The starting design was a 122-residue nanobody directed against the protein component of ribonuclease P from Actinomycetota. All structures were modelled, and every outcome is a prediction rather than a measurement.

Target: MSLIGRLHYRRDFDNLRINGKKVKRGFLSVAFNPGDDFSDGVRVAFAIGRSVGGAVVRNRVKRRLREVFHQMINKQISIPSGDYLIRVFPGAENKSFTCLTQTLEKIVEDLRKDIGSRGY

Starting design: QVQLQESGGGLVQPGGSLRLSCSASGSISGIILWGWYRQALGKQRELVANIVSTGSTYYIDSVKGRFTISRDNAKNMVYLQMNSLKPEDTAVYFCNAQQLLDPDDFHVKYYWGQGTQVTVSS

The two are predicted to dock like this:
């Protein structure tokens, strides 16, 4: 990621934290900001506090949630274009991969319904 | 940086066929999904078909059985064969590529061609 890309990334996700559309299901909360008409794609960041566990635990949860996004691509599940801030709450570290997958897919479905008139 | 260019659009009568082509150039490594979208006048851009790098395909219901997406990896080409065309298929068709830029934070960049017009009218 270039220096210019890092500056845009930080600015965009600071704005997302404050102004993004939020959807929460249990142990996950997603703040989402859709792109413009021909959006730049999907960017996902994770916010996982120490209440979830130590660094090893937090990194494991991050890796598993990232894999869910990869599997959505491989399943050809439509992910709305835009920026996603995934906030993780305690309990997530103990969920099965199936539970993480179902939860994230439901959140993405909720987002599609909310922005259904916008498109990609 | 990826550049996409479509070709193959045109005017055709209902029931006719067209084949759209999309050439990709530039830094094309890391593309995990190729697709065709369309935008009819006054409507939002919608997915038509996509194909993942492993070969699996997806189609929206209105085009299943009529449209076929395919890839030629050696030529960096993606095709959309459109058969049994209907007036409601009239739209500008856009090639789309989705490139994984940062696997650590799941950053996927979308690239778009300029579009090619398909018009189906009697």
């Amino acid at each position: 990621m270039s220096l210019i890309g890092r500056l845009h990334y930080r600015r965009d996700f600071d704005n997302l934290r404050i102004n993004g559309k939020k959807v929460k299901r249990g142990f996950l909360s997603v703040a989402f900001n859709p792109g413009d008409d021909f959006s730049d794609g999907v960017r996902v960041a994770f916010a996982i506090g120490r209440s979830v566990g130590g660094a090893v635990v937090r990194n494991r949860v991050k890796r598993r949630l990232r894999e869910v996004f990869h599997q959505m691509i491989n399943k050809q599940i439509s992910i709305p274009s835009g920026d996603y801030l995934i906030r993780v709450f305690p309990g997530a570290e103990n969920k099965s991969f199936t539970c993480l997958t179902q939860t994230l897919e439901k959140i993405v479905e909720d987002l599609r319904k909310d922005i259904g008139s916008r498109g990609y | 940086q990826v550049q996409l260019q479509e070709s193959g659009g045109g005017l055709v009568q209902p029931g006719g066929s067209l084949r759209l082509s999309c050439s990709a150039s530039g830094s094309i490594s890391g593309i995990i999904l190729w697709g065709w979208y369309r935008q009819a006048l006054g409507k939002q851009r919608e997915l038509v078909a996509n194909i993942v790098s492993t070969g699996s395909t997806y189609y929206i219901d209105s085009v299943k059985g009529r449209f076929t997406i395919s890839r030629d990896n050696a030529k960096n080409m993606v095709y959309l064969q459109m058969n049994s065309l209907k007036p409601e298929d009239t739209a500008v068709y856009f090639c789309n590529a989705q490139q994984l830029l940062d696997p650590d934070d799941f950053h996927v960049k979308y690239y778009w061609g300029q579009g090619t017009q398909v018009t189906v009218s009697s």

Numbering is sequential along each chain. The binder's CDR3 ran along a target strand, its backbone pairing with Asp40, Val42 and Val44. Binder Phe106 lay between that strand and a helix bearing Phe69, His70 and Ile73, while CDR2 gathered around target Gln76.

## Round 1

Two CDR3 mutations were combined: glutamine 98 to methionine and phenylalanine 106 to aspartate. Gln98 had grazed target Ile73, and Phe106 had contacted target Val42, Val44, Phe69, His70 and Ile73. The predicted consequence was greatly weakened binding. No reliable pose emerged. Placing a charge in a hydrophobic pocket was a likely cause, though neither mutation was isolated.

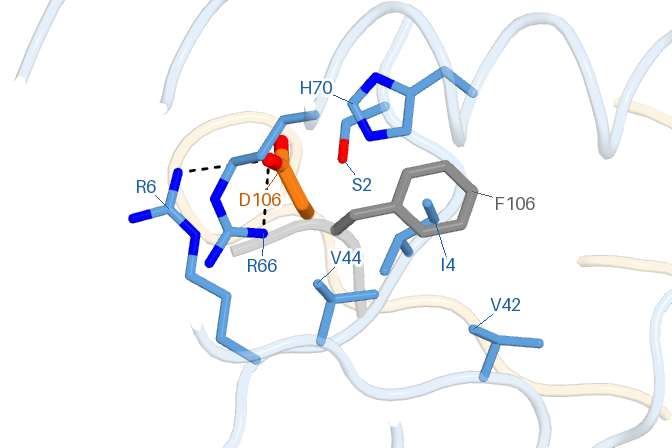
Phenylalanine 106 to aspartate near target Val42, Val44 and His70, with the old side chain gray, the new one orange and target residues blue. These views use one predicted model apiece and draw its polar contacts as dashes; a bond that most other predictions lack is treated as absent in the text.

## Round 2

Valine 52 to threonine (CDR2) accompanied tyrosine 110 to asparagine (CDR3). Val52 had rested against target Gln76, and Tyr110 against target Asp40 and Gly41. The pair shifted predicted binding very unfavorably. The complex could not be modelled with confidence, perhaps because both positions lost nonpolar surface.

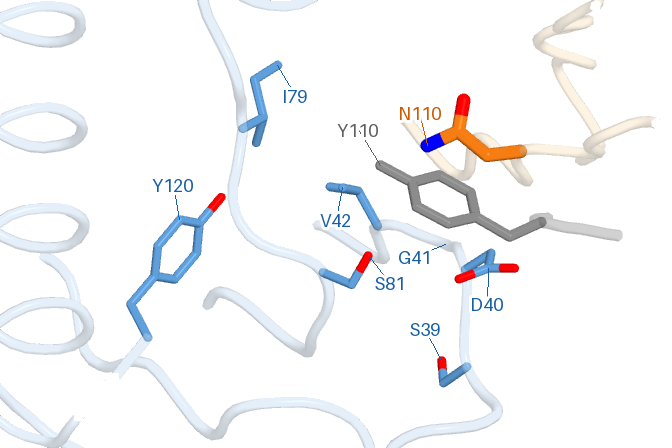
Tyrosine 110 to asparagine near target Asp40, Gly41 and Ser81.

## Round 3

Leucine 33 to methionine (CDR1) accompanied proline 103 to serine (CDR3). Leu33 had lacked a stable contact, and Pro103 had formed a backbone hydrogen bond with target Arg66. The computed outcome was positive for binding, and this variant became the parent sequence.

Met33 brushed target Ile73 and Gln76, while Ser103 made no lasting contact. Binder Asp105 gained packing against target Ala45 and Phe46, but binder Asn50 and Leu100 released target Gln76 and His70, respectively. Methionine's reach or a freer CDR3 may have helped.

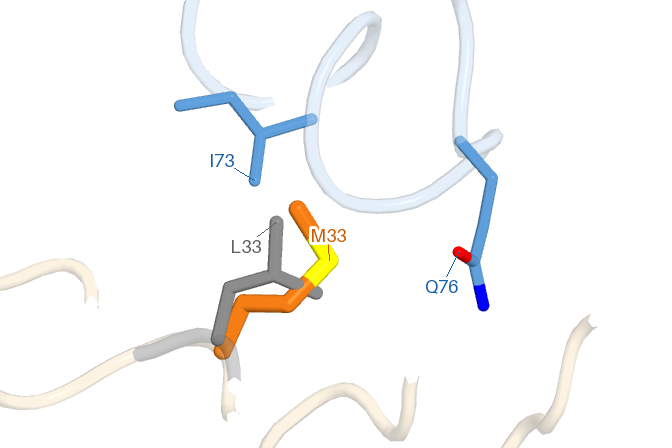
Leucine 33 to methionine beside target Ile73 and Gln76.

## Round 4

Histidine 107 to asparagine replaced a CDR3 ring that had leaned on target Arg43. Predicted binding was essentially preserved, and the parent was kept. Asn107 hydrogen-bonded to the target's Val44 backbone, possibly offsetting lost packing here and at binder Asp105.

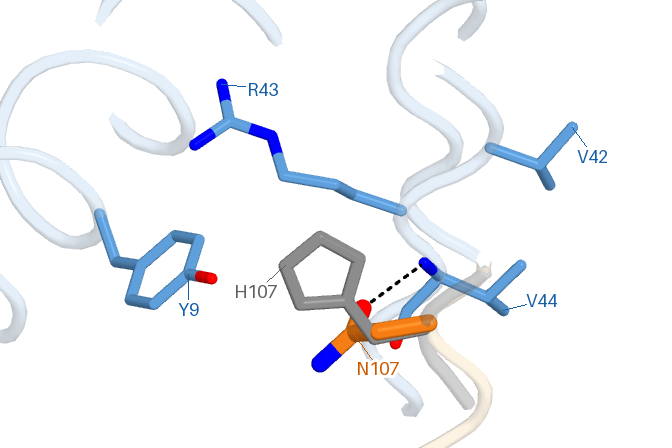
Histidine 107 to asparagine near target Arg43 and Val44.

## Round 5

Isoleucine 32 to leucine altered a CDR1 contact with target Ile73. It shifted predicted binding favorably and was carried forward. Leu32 reached both His70 and Ile73, suggesting that branching farther from the backbone suited the target helix. Binder Val52 also gained target Asn74, and binder Tyr58 formed a backbone hydrogen bond with target Gln76.

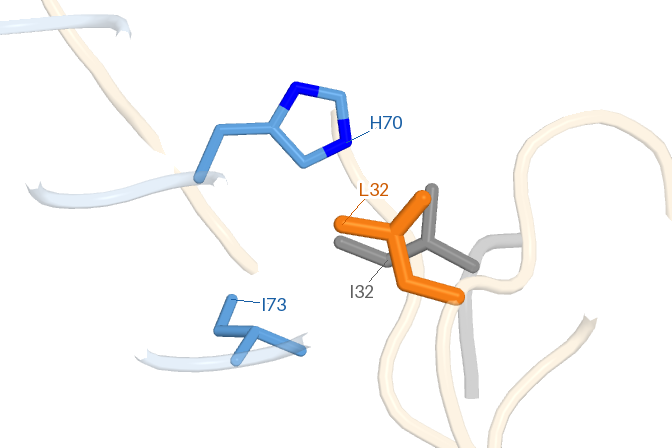
Isoleucine 32 to leucine beside target His70 and Ile73.

## Round 6

Tyrosine 110 to threonine removed the ring lying over target Asp40 and Gly41. The computed outcome was negative for binding. Thr110 hydrogen-bonded to the Asp40 backbone but lost the packing, so a small polar group apparently could not replace a broad surface against this loop.

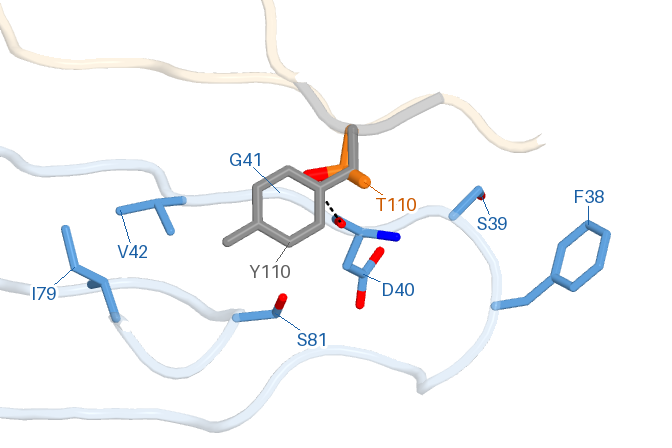
Tyrosine 110 to threonine near target Asp40 and Gly41.

## Round 7

Valine 108 to phenylalanine enlarged a CDR3 residue that had paired with the target's Val42 backbone and, in this parent, contacted target Ile73. Predicted binding was severely weakened. No dependable arrangement was found, and the ring was probably too bulky for the space between strand and helix.

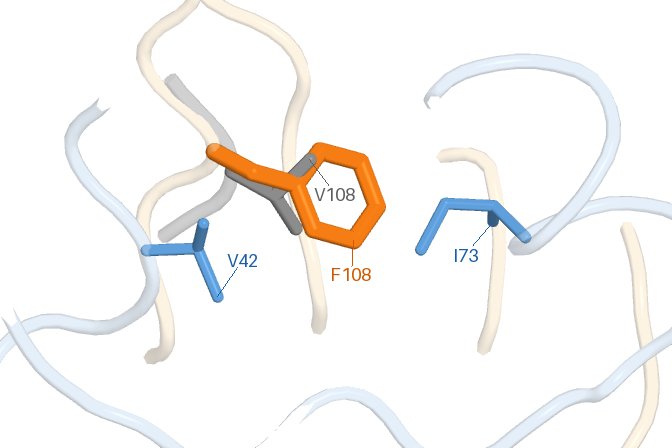
Valine 108 to phenylalanine beside target Val42 and Ile73.

## Round 8

Valine 108 to alanine shortened the same side chain beside target Val42 and Ile73. The mutation shifted predicted binding unfavorably. Ala108 kept the backbone pairing but lost Ile73, and new hydrogen bonds from binder Asn50 and Tyr110 did not compensate. The site appeared to suit a medium-sized hydrophobic residue.

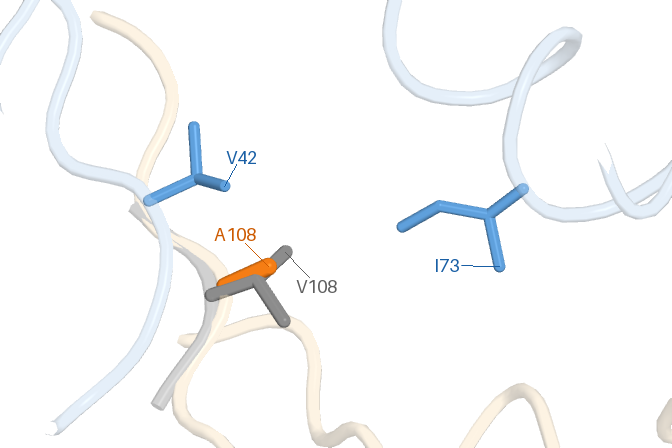
Valine 108 to alanine beside target Val42 and Ile73.

## Round 9

Phenylalanine 106 to histidine changed the ring seated among target Val42, Val44, Phe69, His70 and Ile73. The computed outcome was strongly negative for binding. The variant found no convincing pose. Histidine is aromatic but smaller and more polar, so the pocket likely required hydrophobic bulk, consistent with round 1.

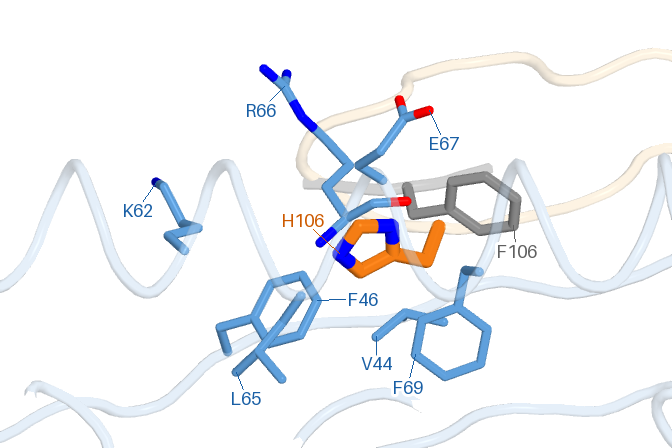
Phenylalanine 106 to histidine, laid onto the parent's pose, near target Val44, Phe46 and Phe69.

## Round 10

Serine 56 to asparagine (CDR2) accompanied aspartate 105 to glycine (CDR3). Ser56 had made a backbone hydrogen bond with target Gln76. Asp105 had contacted target Ala45 and Phe46 and formed a salt bridge with target Lys62. Predicted binding was strengthened, and both mutations entered the parent sequence.

Asn56 kept the hydrogen bond, whereas Gly105 only skimmed target Val44, Phe46 and Arg66. The salt bridge was thus dispensable in this combination. Glycine may have eased the loop's turn before Phe106, but the two contributions were not separated.

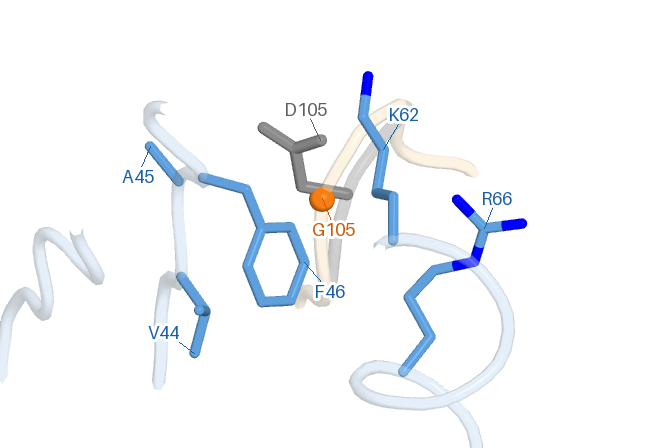
Aspartate 105 to glycine near target Ala45, Phe46 and Lys62.

## Round 11

Glycine 105 to alanine added a methyl group where the binder had skimmed target Val44, Phe46 and Arg66. Predicted binding shifted unfavorably. Ala105 remained marginally in touch with Val44 and Arg66. Binder Tyr110 lost packing against target Asp40, although framework Trp112 engaged target Phe38. The loop may have preferred a backbone shape most accessible to glycine.

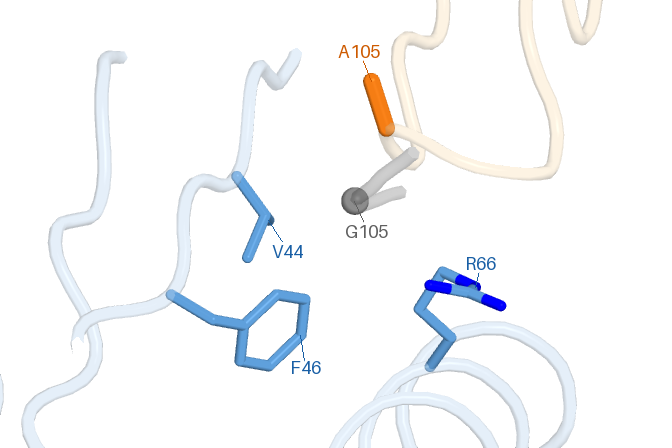
Glycine 105 to alanine near target Val44, Phe46 and Arg66.

## Round 12

Glutamine 98 to leucine accompanied leucine 100 to glutamate, both in CDR3. Gln98 had grazed target Ile73, and Leu100 was again resting against target His70. The computed outcome was strongly negative for binding. No trustworthy complex resulted. A charge beside the helix or the loss of polar Gln98 could have been responsible.

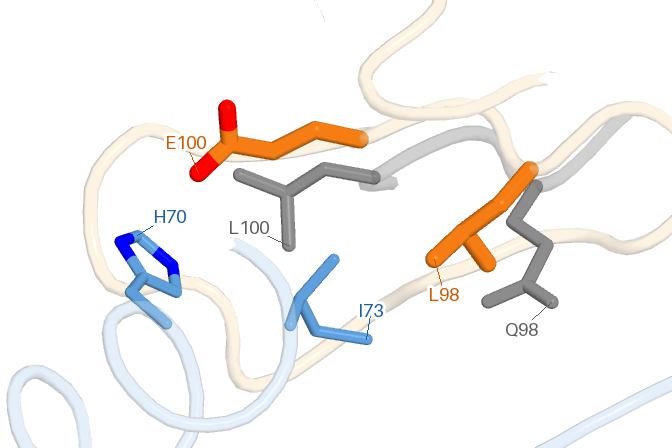
Leucine 100 to glutamate and glutamine 98 to leucine, laid onto the parent's pose, near target His70 and Ile73.

## Round 13

Leucine 100 to asparagine, alone, placed an amide at the contact with target His70. Predicted binding was greatly weakened. Asn100 still lay against His70, so the contacts did not explain the loss, although partly burying a polar group may have been costly.

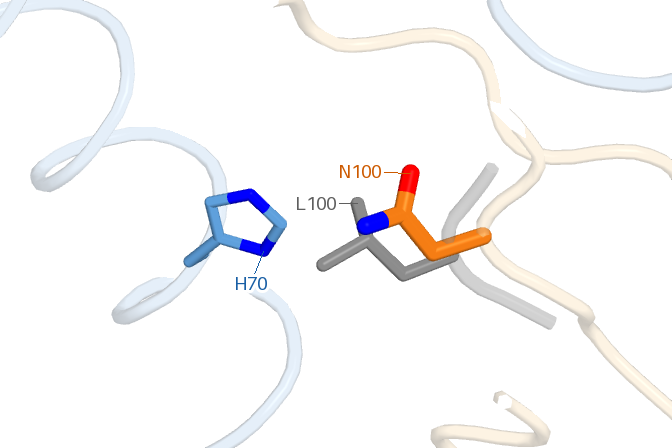
Leucine 100 to asparagine beside target His70.

## Round 14

Isoleucine 51 to proline changed a CDR2 residue in only glancing contact with target Gln76. Predicted binding shifted very unfavorably. The binder could not be placed reliably. Proline, which is rigid and lacks a backbone amide hydrogen, may have distorted the strand supporting Asn50 and Val52.

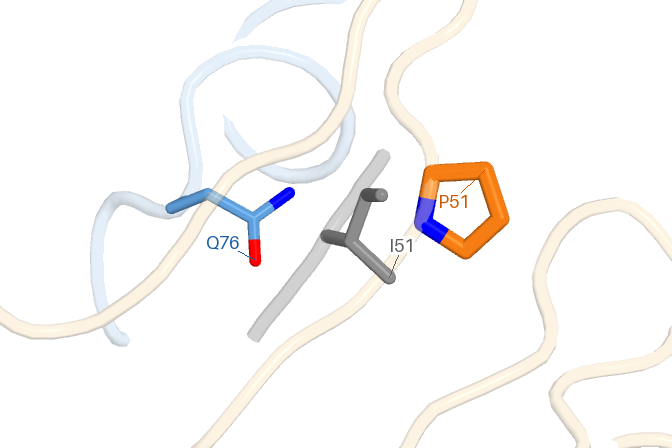
Isoleucine 51 to proline near target Gln76.

## Round 15

Histidine 107 to valine accompanied tyrosine 110 to asparagine. His107 had contacted target Arg43, and Tyr110 had covered target Asp40 and Gly41. The computed outcome was strongly negative for binding. Val107 retained Arg43, while Asn110 exchanged packing for hydrogen bonds to target Ser81 and the Asp40 backbone. Loss of the tyrosine ring was a plausible cause given round 6, but valine could also have contributed.

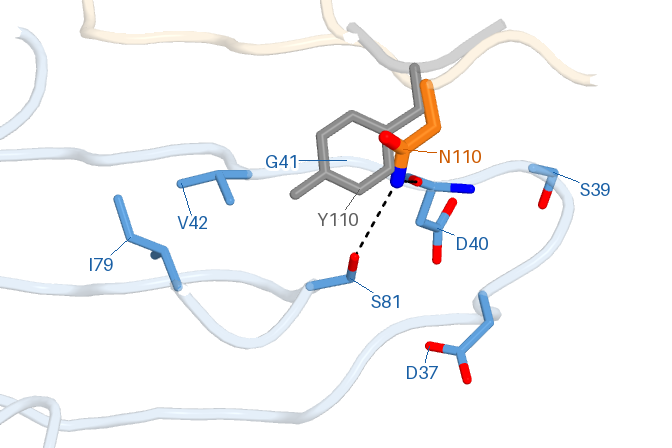
Tyrosine 110 to asparagine near target Asp40, Gly41 and Ser81.

## Round 16

Leucine 100 to glycine removed the side chain touching target His70. Predicted binding was roughly preserved, and the parent was retained. Gly100 made no persistent contact, suggesting that the asparagine of round 13 had introduced a penalty rather than removed an essential interaction.

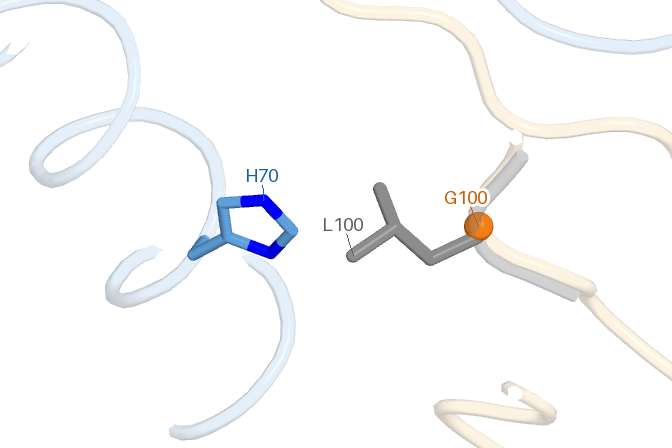
Leucine 100 to glycine beside target His70.

## Round 17

Threonine 57 to serine removed a methyl group from a CDR2 residue grazing target Gln76. It shifted predicted binding favorably and was adopted. Ser57 remained peripheral, but binder Asn50 gained a backbone hydrogen bond with target Gln76, and binder Trp112 settled against target Phe38. The benefit was probably indirect.

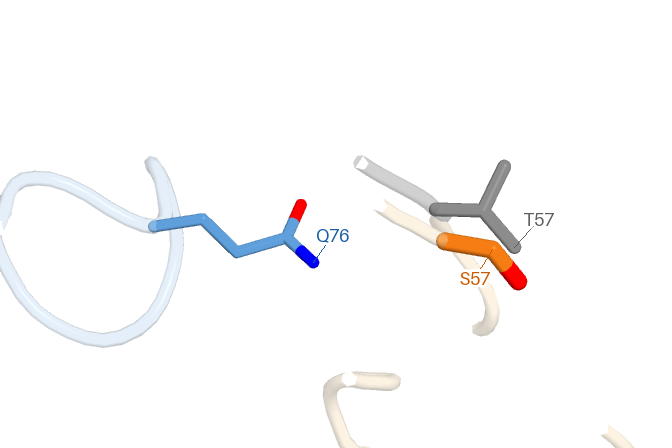
Threonine 57 to serine near target Gln76.

## Final design and target preferences

The round 17 variant was the best overall, with a confidently modelled interface and far better predicted binding than the start. It carried the new residues Leu32, Met33, Asn56, Ser57, Ser103 and Gly105.

Final design: QVQLQESGGGLVQPGGSLRLSCSASGSISGILMWGWYRQALGKQRELVANIVSTGNSYYIDSVKGRFTISRDNAKNMVYLQMNSLKPEDTAVYFCNAQQLLDSDGFHVKYYWGQGTQVTVSS

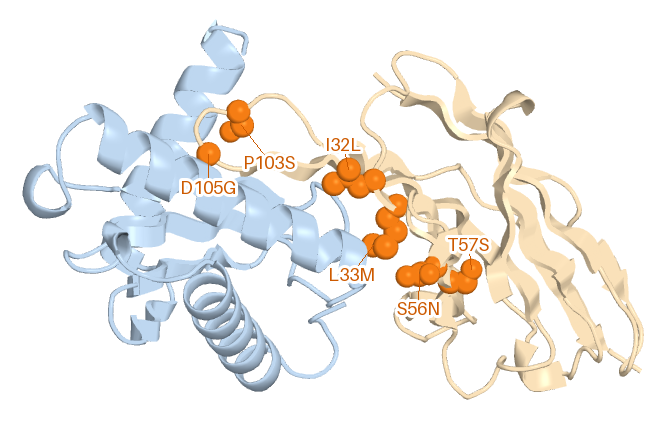
The final complex, with the target pale blue, the binder pale orange and side chains differing from the start as orange spheres.

The predictions favored a CDR3 paired with the target backbone at Asp40, Val42 and Val44. Along it, they favored a large hydrophobic ring at binder position 106, a valine-sized side chain at 108, tyrosine at 110 and glycine over alanine at 105. Against the target helix, leucine at binder position 32 was preferred to isoleucine, with Met33 alongside. Binder Asn50, Val52, Asn56 and Tyr58 surrounded target Gln76, supported by serine at 57. At the edges, binder Asp104 formed a salt bridge with target Lys62, and binder Arg45 and Trp112 covered target Phe38.

Binder position 107 tolerated asparagine, and 100 tolerated glycine. The predictions disfavored polar residues at 106, asparagine at 100, much larger or smaller side chains at 108, small polar replacements at 110 and proline at 51.